# Mutating an antibody Fv against a Methyloligella YARHG domain protein

The target was a YARHG domain-containing protein from Methyloligella.

Target sequence: MRLSATILGLGLAFGGAALSATPAAAYTCGELWWLRNQIYHANGYCFKTRNAINTFGNAGCLYDNANSMPMSTTDRDAVATIKQQERYQGCR

Starting Fv, with heavy (HC) and light (LC) chains each numbered sequentially: VH: DVQLQQSGAELVRPGASVKLSCKASGYTFTDHFMHWVKQTPVHGLEWIGAINPYDGRSAYSQKFKGKATKTADKSSSTAYMELRSLTSEDSAVYYCTIAGTALSDFDYWGQGTLVTVSS VL: DIVMTQSPKSMSMSVGERVTLSCKASENVNDYLSWYQQKPEQSPKLLIYGASNRYTGVPDRFTGSGSATDFTLTLSSVQAEDLADYYCGQGVSRDPTFGAGTKLELK

In silico complex, binder last:
Amino acid sequence: MRLSATILGLGLAFGGAALSATPAAAYTCGELWWLRNQIYHANGYCFKTRNAINTFGNAGCLYDNANSMPMSTTDRDAVATIKQQERYQGCR
Amino acid sequence: DVQLQQSGAELVRPGASVKLSCKASGYTFTDHFMHWVKQTPVHGLEWIGAINPYDGRSAYSQKFKGKATKTADKSSSTAYMELRSLTSEDSAVYYCTIAGTALSDFDYWGQGTLVTVSS
Amino acid sequence: DIVMTQSPKSMSMSVGERVTLSCKASENVNDYLSWYQQKPEQSPKLLIYGASNRYTGVPDRFTGSGSATDFTLTLSSVQAEDLADYYCGQGVSRDPTFGAGTKLELK
């Protein structure tokens, strides 16, 4: 769960007074995929695809179903935001 | 400071059970999975399993299913591991540990609990 | 399970010598490889994570390298305080696994 704070910076892109976060439109589909799955990884998700396993690893994972993960509201909102942007950009 | 304080050494007879404890301090107990690792001179370090203290969800290495049971008590920030049906092969040092940024980078370890099973 | 094979099993060294420890995985673990140091009567300490990243406070003489299946830990100049057992561990499979360790002794 320690990496959840990194994902929060995505949601602050246009609200920062002294610092601009990278706009969501600057992220590629691969970067959005990485950010979303990093949140799942930090929450103990057991990845099923070879690409996700190779990117994050599965060691010590606890949850085979994302719906059963006890995610914080912050993490749930971040995932929802990233999924919305993936849909907007036409990511597969 | 992050600290994992484990219970003291155990001398037990074959066939008995033992319950080991690991008291956490210096961090939010429910924010990190608790892992248990067995160490013997012959096999080195062996991962036993993990528990999420938030909801009690657990995973076990196949070798330790049926041997080990993990629990966690949020109110005391203490994780427990019970080893049952003890044999001489269960004689080991047992560690609790938590992972850092990746779930398998174990950056904070308890001091270990020596379990000796003697007939 | 992914089998982690460390070599040598033990070695004796003089202070100041360069040491190379090997860790091989039975299947691809990418860079999810950690190295741990354990001194006598102490718990393990994380040295290297992600195959090559030094953990906080680890001296520069420790260098991790490799990827996929072949990994090394190099000490550029061994010090007396480096006498310990060294373990590698992989973080790709659901069950993390460790090598059997390499014992580093002073001549």

All structures and effects on binding were determined by computation, not by experiment.

## The heavy-chain loops

Introduced into the starting binder, HC S58Y was a predicted setback for binding. The serine, in CDR-H2, had only grazed target L62. With tyrosine there, the complex could not be placed with confidence, so there were no reliable new contacts to read. The ring may have been too bulky for the spot. The starting design remained the parent sequence.

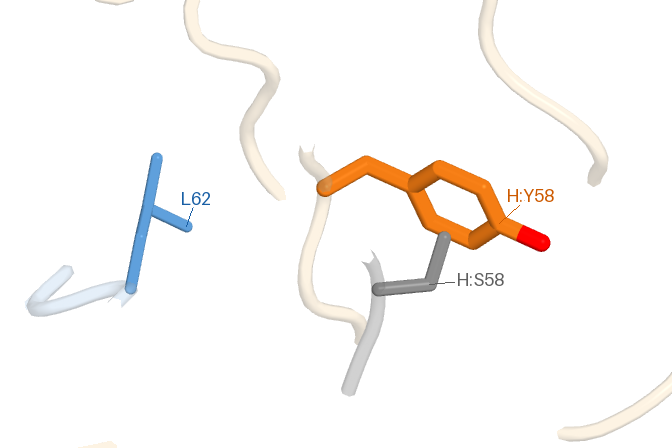
HC S58Y beside target L62, with the old side chain in gray, the new one in orange and the target in blue. Only one of the repeated predictions is pictured each time, with dashes for its possible hydrogen bonds; the text follows the consensus of the predictions, so the two can differ.

The modelled outcome of HC G100S for engagement of the target was essentially no change. This CDR-H3 glycine had brushed target R2, near the N-terminus, and the serine brushed target L3 instead. Its hydroxyl found no hydrogen-bond partner on the target, and the mutation was not kept.

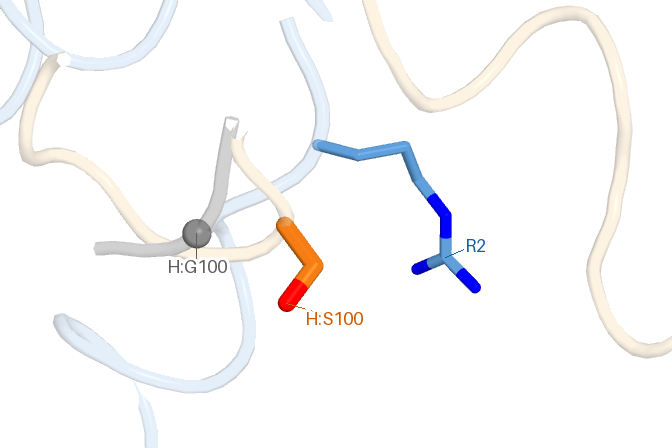
HC G100S with target R2.

For HC F33T/S104Y, predicted affinity was about unaltered. In CDR-H1, F33 had rested against target G44 and L62, whereas the threonine made a backbone hydrogen bond to target A42. In CDR-H3, S104 had scarcely reached target A59, but the tyrosine lay against target W34, T55 and F56 and hydrogen-bonded to W34.

The pose shifted, and HC D31 gained a hydrogen bond to target S72 while coming close to the like charge of target D75. HC L103 also left target H41. Gains and losses may have cancelled, and neither mutation was kept.

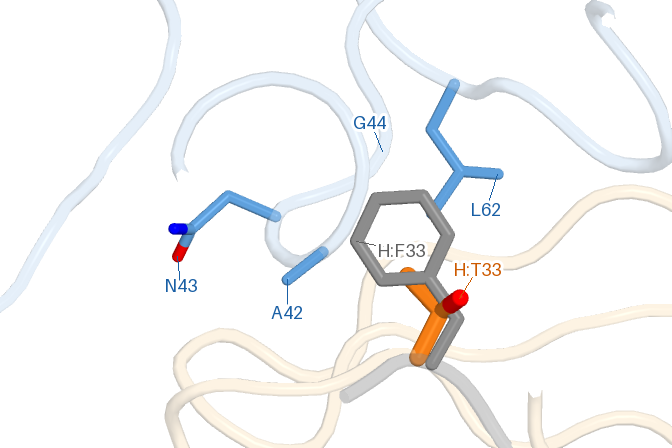
HC F33T with target A42, N43, G44 and L62, the old binder laid onto the new pose.

Applied to this binder, HC A99M was predicted to be beneficial for binding. The CDR-H3 alanine had made only glancing contact with target R2, while the methionine reached target A59 in the loop following F56. A flexible, nonpolar side chain suits a small methyl group, and it probably filled space that alanine had left open. In CDR-L3, LC R94 exchanged its contact with target C46 for a hydrogen bond to the backbone of target C61. This design became the parent sequence.

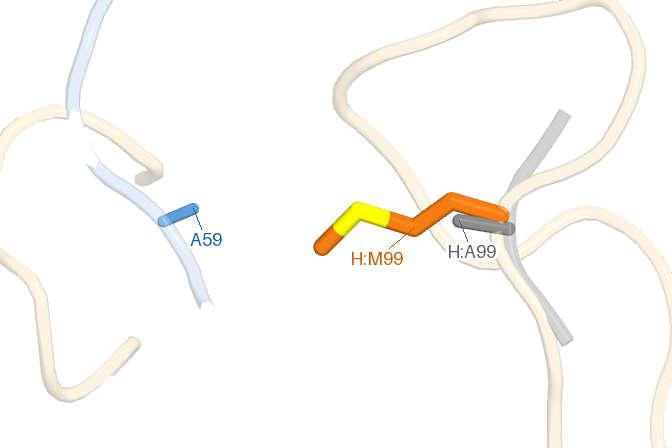
HC A99M with target A59.

Were the binder to take on HC I51W/N52I, the expected result would be a loss of binding. Of these CDR-H2 residues, I51 had only skimmed target L62, and the tryptophan found no stable contact. N52 had hydrogen-bonded to target Y63, which an isoleucine side chain cannot do, and I52 leaned on target L62 instead.

As the pose shifted, HC D55 also lost its hydrogen bond to Y63, and HC F33 moved from target G44 and L62 to target H41. Stripping Y63 of polar partners was a plausible cost, though the two mutations could not be separated. Both were dropped.

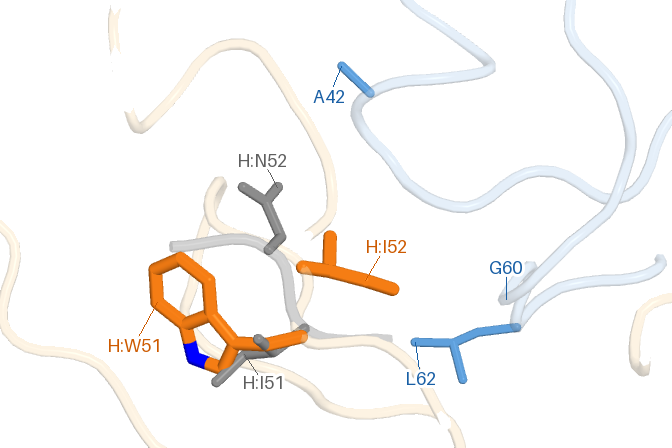
HC N52I and I51W with target A42, G60 and L62, the old binder laid onto the new pose.

HC F33H, introduced alone, was a computed setback for binding and was not kept. Histidine held on to target L62 but lost the contact that phenylalanine had made with target G44. A glycine exposes flat backbone, which the larger, less polar ring probably covered better. Threonine had been tolerated here earlier, but only with a second mutation and a shifted pose.

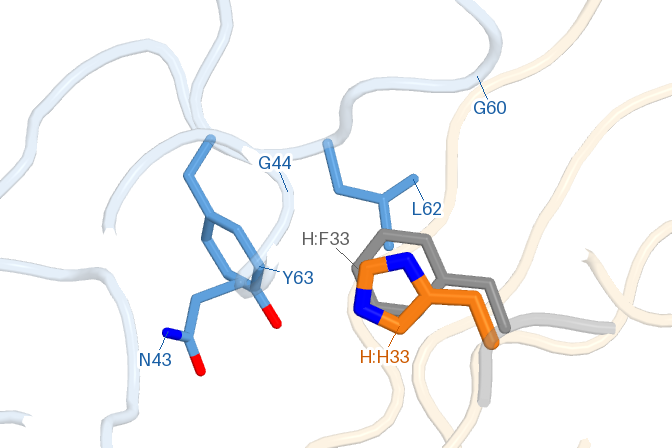
HC F33H among target N43, G44, G60, L62 and Y63.

## The light chain against the target's helix end and loop

The predicted outcome of LC G91A was a loss of engagement. This CDR-L3 glycine had formed a backbone hydrogen bond with target A59, and alanine preserved it. Elsewhere, HC D55 lost contact with target P70, and LC R94 gave up its bond to target C61 and returned to target C46. The local contacts did not explain the loss, although even a methyl group might strain such a close approach of backbones. Glycine stayed.

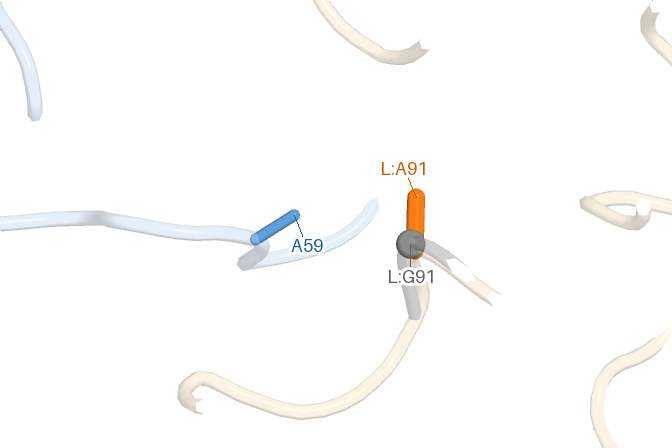
LC G91A with target A59.

For LC Y32G/P96D, predicted affinity was severely compromised. Y32, in CDR-L1, had lain against target T55 and F56 at the end of a helix and hydrogen-bonded to their backbone. Glycine could do neither and merely brushed target W34. P96, in CDR-L3, had sat against target A59, while aspartate made no lasting contact. The binder adopted a different pose altogether. Removing the ring or putting a charge beside a nonpolar residue could each have contributed, and the pair was discarded.

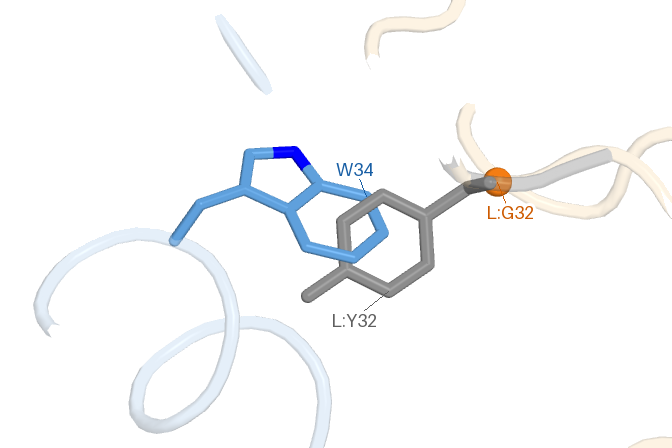
LC Y32G with target W34, the old binder laid onto the new pose.

Applied on its own, LC P96R was predicted to be strongly detrimental to binding. Arginine still touched target A59, as proline had, but the backbone hydrogen bond from LC S93 to A59 disappeared, and LC R94 gained one to target N58. HC F33 and M99 picked up contacts at the target's N-terminus. A long, charged side chain probably fitted poorly here, and losing proline's rigidity may have loosened CDR-L3. The parent sequence was unchanged.

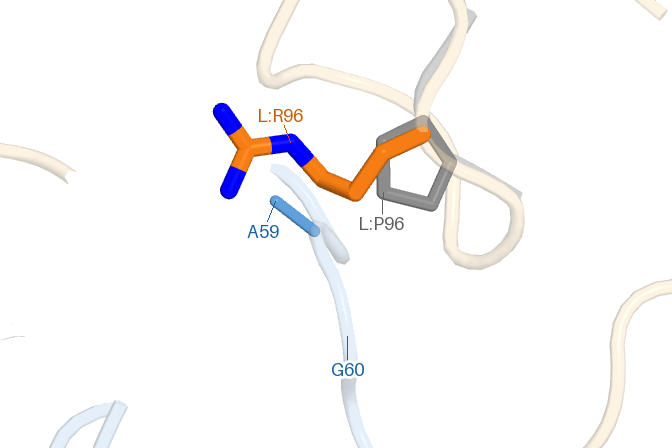
LC P96R with target A59 and G60.

With LC V92F, the expected result was an improvement in binding. Valine at this CDR-L3 position had contributed only a backbone hydrogen bond to target N58. Phenylalanine kept that bond and laid its ring across target I53, N54 and G57, where the helix runs into the loop. Covering this surface probably outweighed the losses nearby, which included the LC G91 bond to target A59 and the LC Y32 packing against target T55. LC R94 also settled against target C46 and N58. The mutation joined HC A99M in the parent sequence.

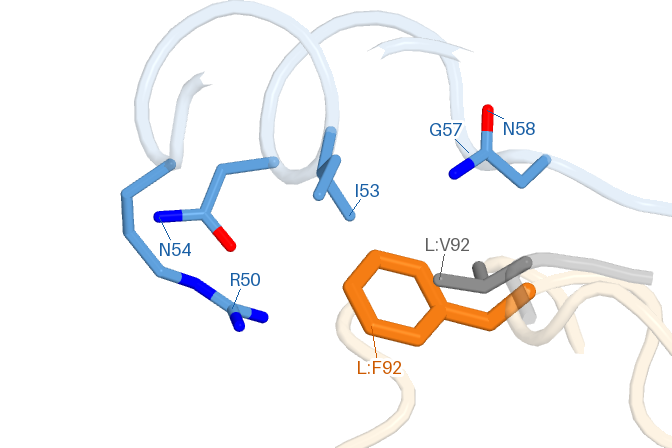
LC V92F with target R50, I53, N54, G57 and N58.

## Where the two CDR3 loops meet

Introduced into this new parent sequence, LC P96M was a predicted setback. Proline now only grazed target A59 and G60, and methionine made firmer contact with A59, while the framework residue HC W47 gained target G60. However, HC M99 lost A59, and HC L103 lost target H41 and A42. The two methionines may have competed for the same small surface, so that a local gain came at the expense of CDR-H3. Proline was retained.

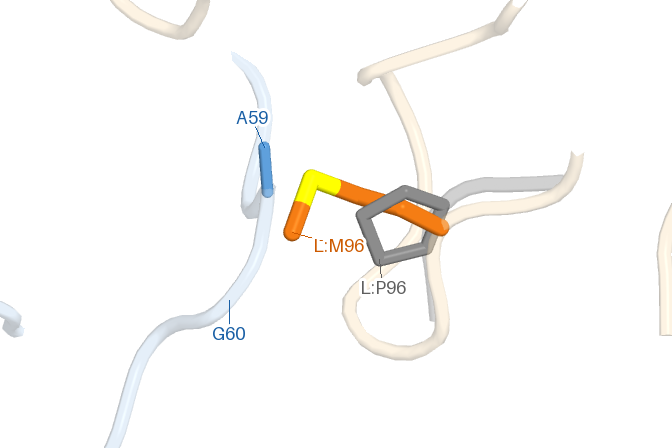
LC P96M with target A59 and G60.

The computed outcome of HC A102L with LC P96M was likewise a loss. In CDR-H3, the leucine merely exchanged alanine's faint contact with target H41 for a faint one with target Q38. LC M96 again took up target A59 as HC M99 lost it, and LC R94 came away from target C46 and N58. The leucine did not rescue a mutation that had been unfavorable alone, and neither was kept.

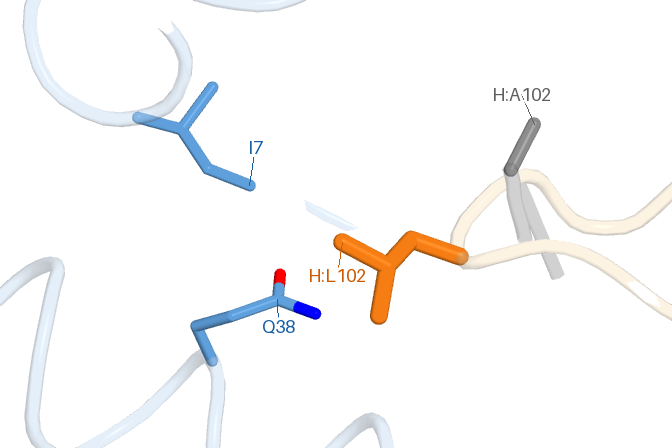
HC A102L with target I7 and Q38, the old binder laid onto the new pose.

## The light-chain rings and the heavy-chain flank

For HC D31A with LC F92Y, predicted affinity was roughly unaltered. In CDR-H1, D31 had made a backbone hydrogen bond to target R2, and alanine had no persistent contact. LC Y92 kept phenylalanine's contacts with target I53 and N54 and its backbone bond to target N58. It added a hydrogen bond to N54 but no longer covered target G57. Either ring seemed acceptable there, although opposing effects of the two mutations could not be excluded. The parent sequence stayed as it was.

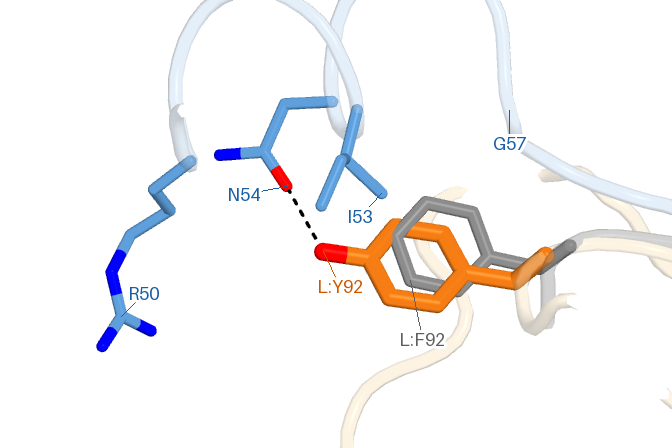
LC F92Y with target R50, I53, N54 and G57.

Applied together, HC G100Y and LC Y32H were predicted to be beneficial for binding. HC position 100 had no steady contact with the target as either glycine or tyrosine. LC Y32 had hydrogen-bonded to the backbone of target T55 and rested on target F56. Histidine kept F56, extended to target G57, and bonded to the backbone of target N54 and G57. A compact ring with polar nitrogens suits the exposed backbone at a helix end.

Meanwhile, HC L103 moved from target H41 to W34, HC W47 gained target G60, LC N30 gained target N54, and HC M99 lost target A59. The histidine offered the more visible explanation, but Y100 could have acted indirectly, so the gain belonged to the pair. Both entered the parent sequence.

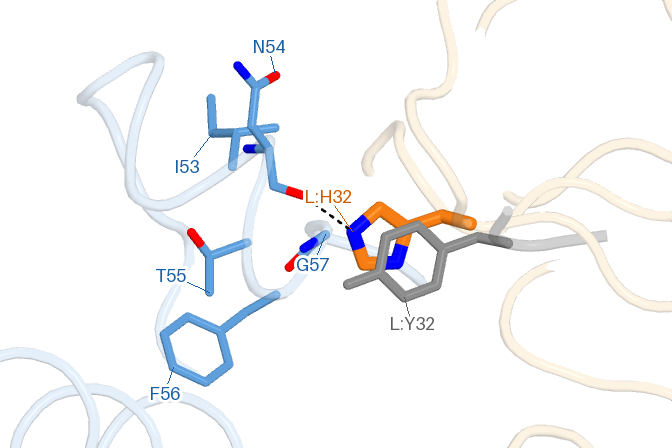
LC Y32H with target I53, N54, T55, F56 and G57.

With LC H32N, the expected result was a loss of binding. Asparagine made neither of histidine's hydrogen bonds to the backbone of target N54 and G57, and it only skimmed target F56 and G57. Polarity alone seemed insufficient, and the ring probably supplied both reach and a packing surface. Histidine was retained.

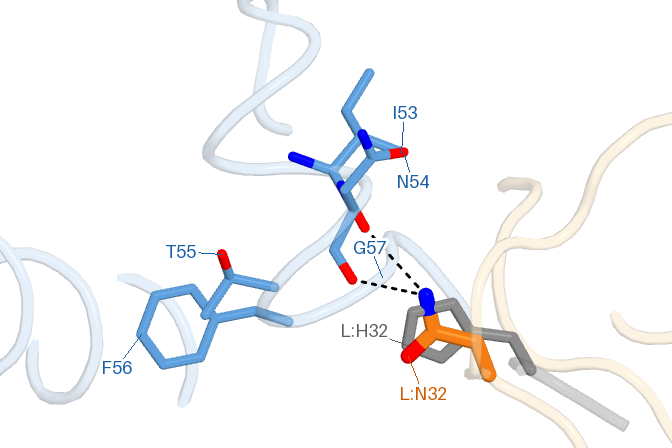
LC H32N with target I53, N54, T55, F56 and G57.

Introduced into this binder, HC R57K was a roughly neutral change for predicted binding. The CDR-H2 arginine had lain along target L62 and Y63 and hydrogen-bonded to the L62 backbone. Lysine kept the packing without the bond, suggesting that the long aliphatic stem mattered more than the guanidinium tip. Arginine stayed in the parent sequence.

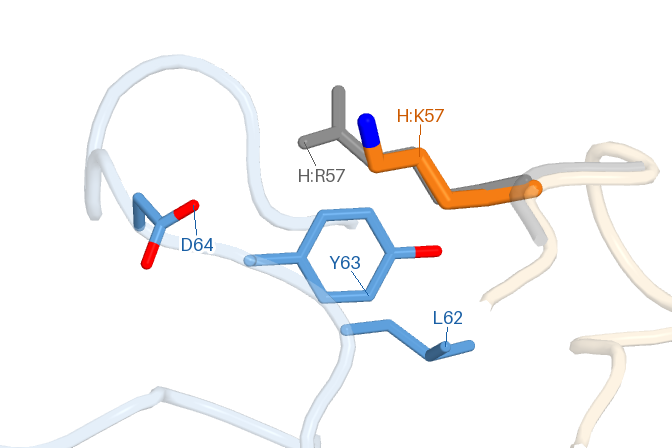
HC R57K with target L62, Y63 and D64.

The modelled outcome of HC F33G with LC F92T was a large loss of engagement. Glycine gave up the hold that HC F33 had on target G44 and L62. Threonine kept the backbone bond to target N58 but left target I53 and N54 without the LC F92 ring. Their shares of the loss were unresolved, but earlier single mutations had favored phenylalanine at both positions. Neither mutation was kept.

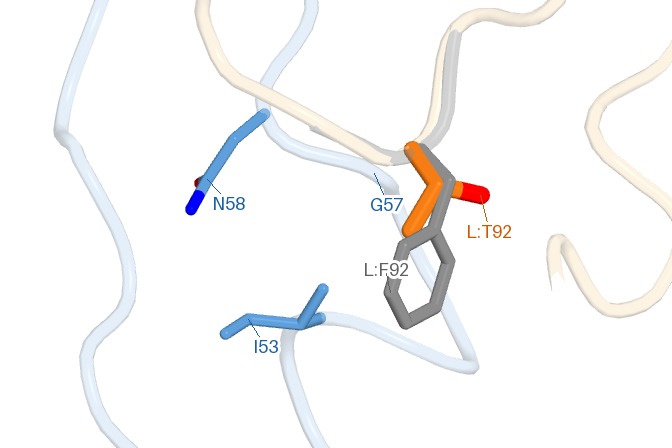
LC F92T with target I53, G57 and N58, the old binder laid onto the new pose.

## What the target wants

The best design carried HC A99M/G100Y and LC Y32H/V92F. It was predicted to bind far better than the starting Fv, with a confidently modelled interface.

Final sequence: VH: DVQLQQSGAELVRPGASVKLSCKASGYTFTDHFMHWVKQTPVHGLEWIGAINPYDGRSAYSQKFKGKATKTADKSSSTAYMELRSLTSEDSAVYYCTIMYTALSDFDYWGQGTLVTVSS VL: DIVMTQSPKSMSMSVGERVTLSCKASENVNDHLSWYQQKPEQSPKLLIYGASNRYTGVPDRFTGSGSATDFTLTLSSVQAEDLADYYCGQGFSRDPTFGAGTKLELK

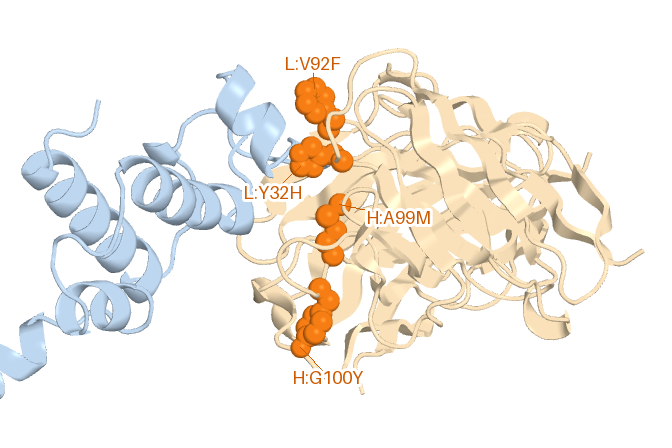
The final complex, with the target in pale blue, the binder in pale orange and the side chains that differ from the start as orange spheres.

The predictions favored rings around the target's helix end, I53 to G57: phenylalanine or possibly tyrosine at LC 92, and histidine rather than asparagine at LC 32. Along the following loop, LC 91 to 94 bonded backbone to backbone with target N58 to G60, and glycine at LC 91 and proline at LC 96 were preferred. LC R94, never mutated, also formed a salt bridge with target D64.

On the heavy chain, the predictions favored phenylalanine at HC 33 over target G44 and L62, and a long side chain, arginine or lysine, at HC 57. The polar HC N52 and D55 appeared worth keeping as partners for target Y63. HC M99 and Y100 belonged to the best design without steady target contacts in it, so any final role was probably indirect.

The predictions argued against long or charged residues at LC 96, tyrosine at HC 58, and cutting the interface rings down to small side chains without compensation. A new contact was not enough when it displaced existing ones.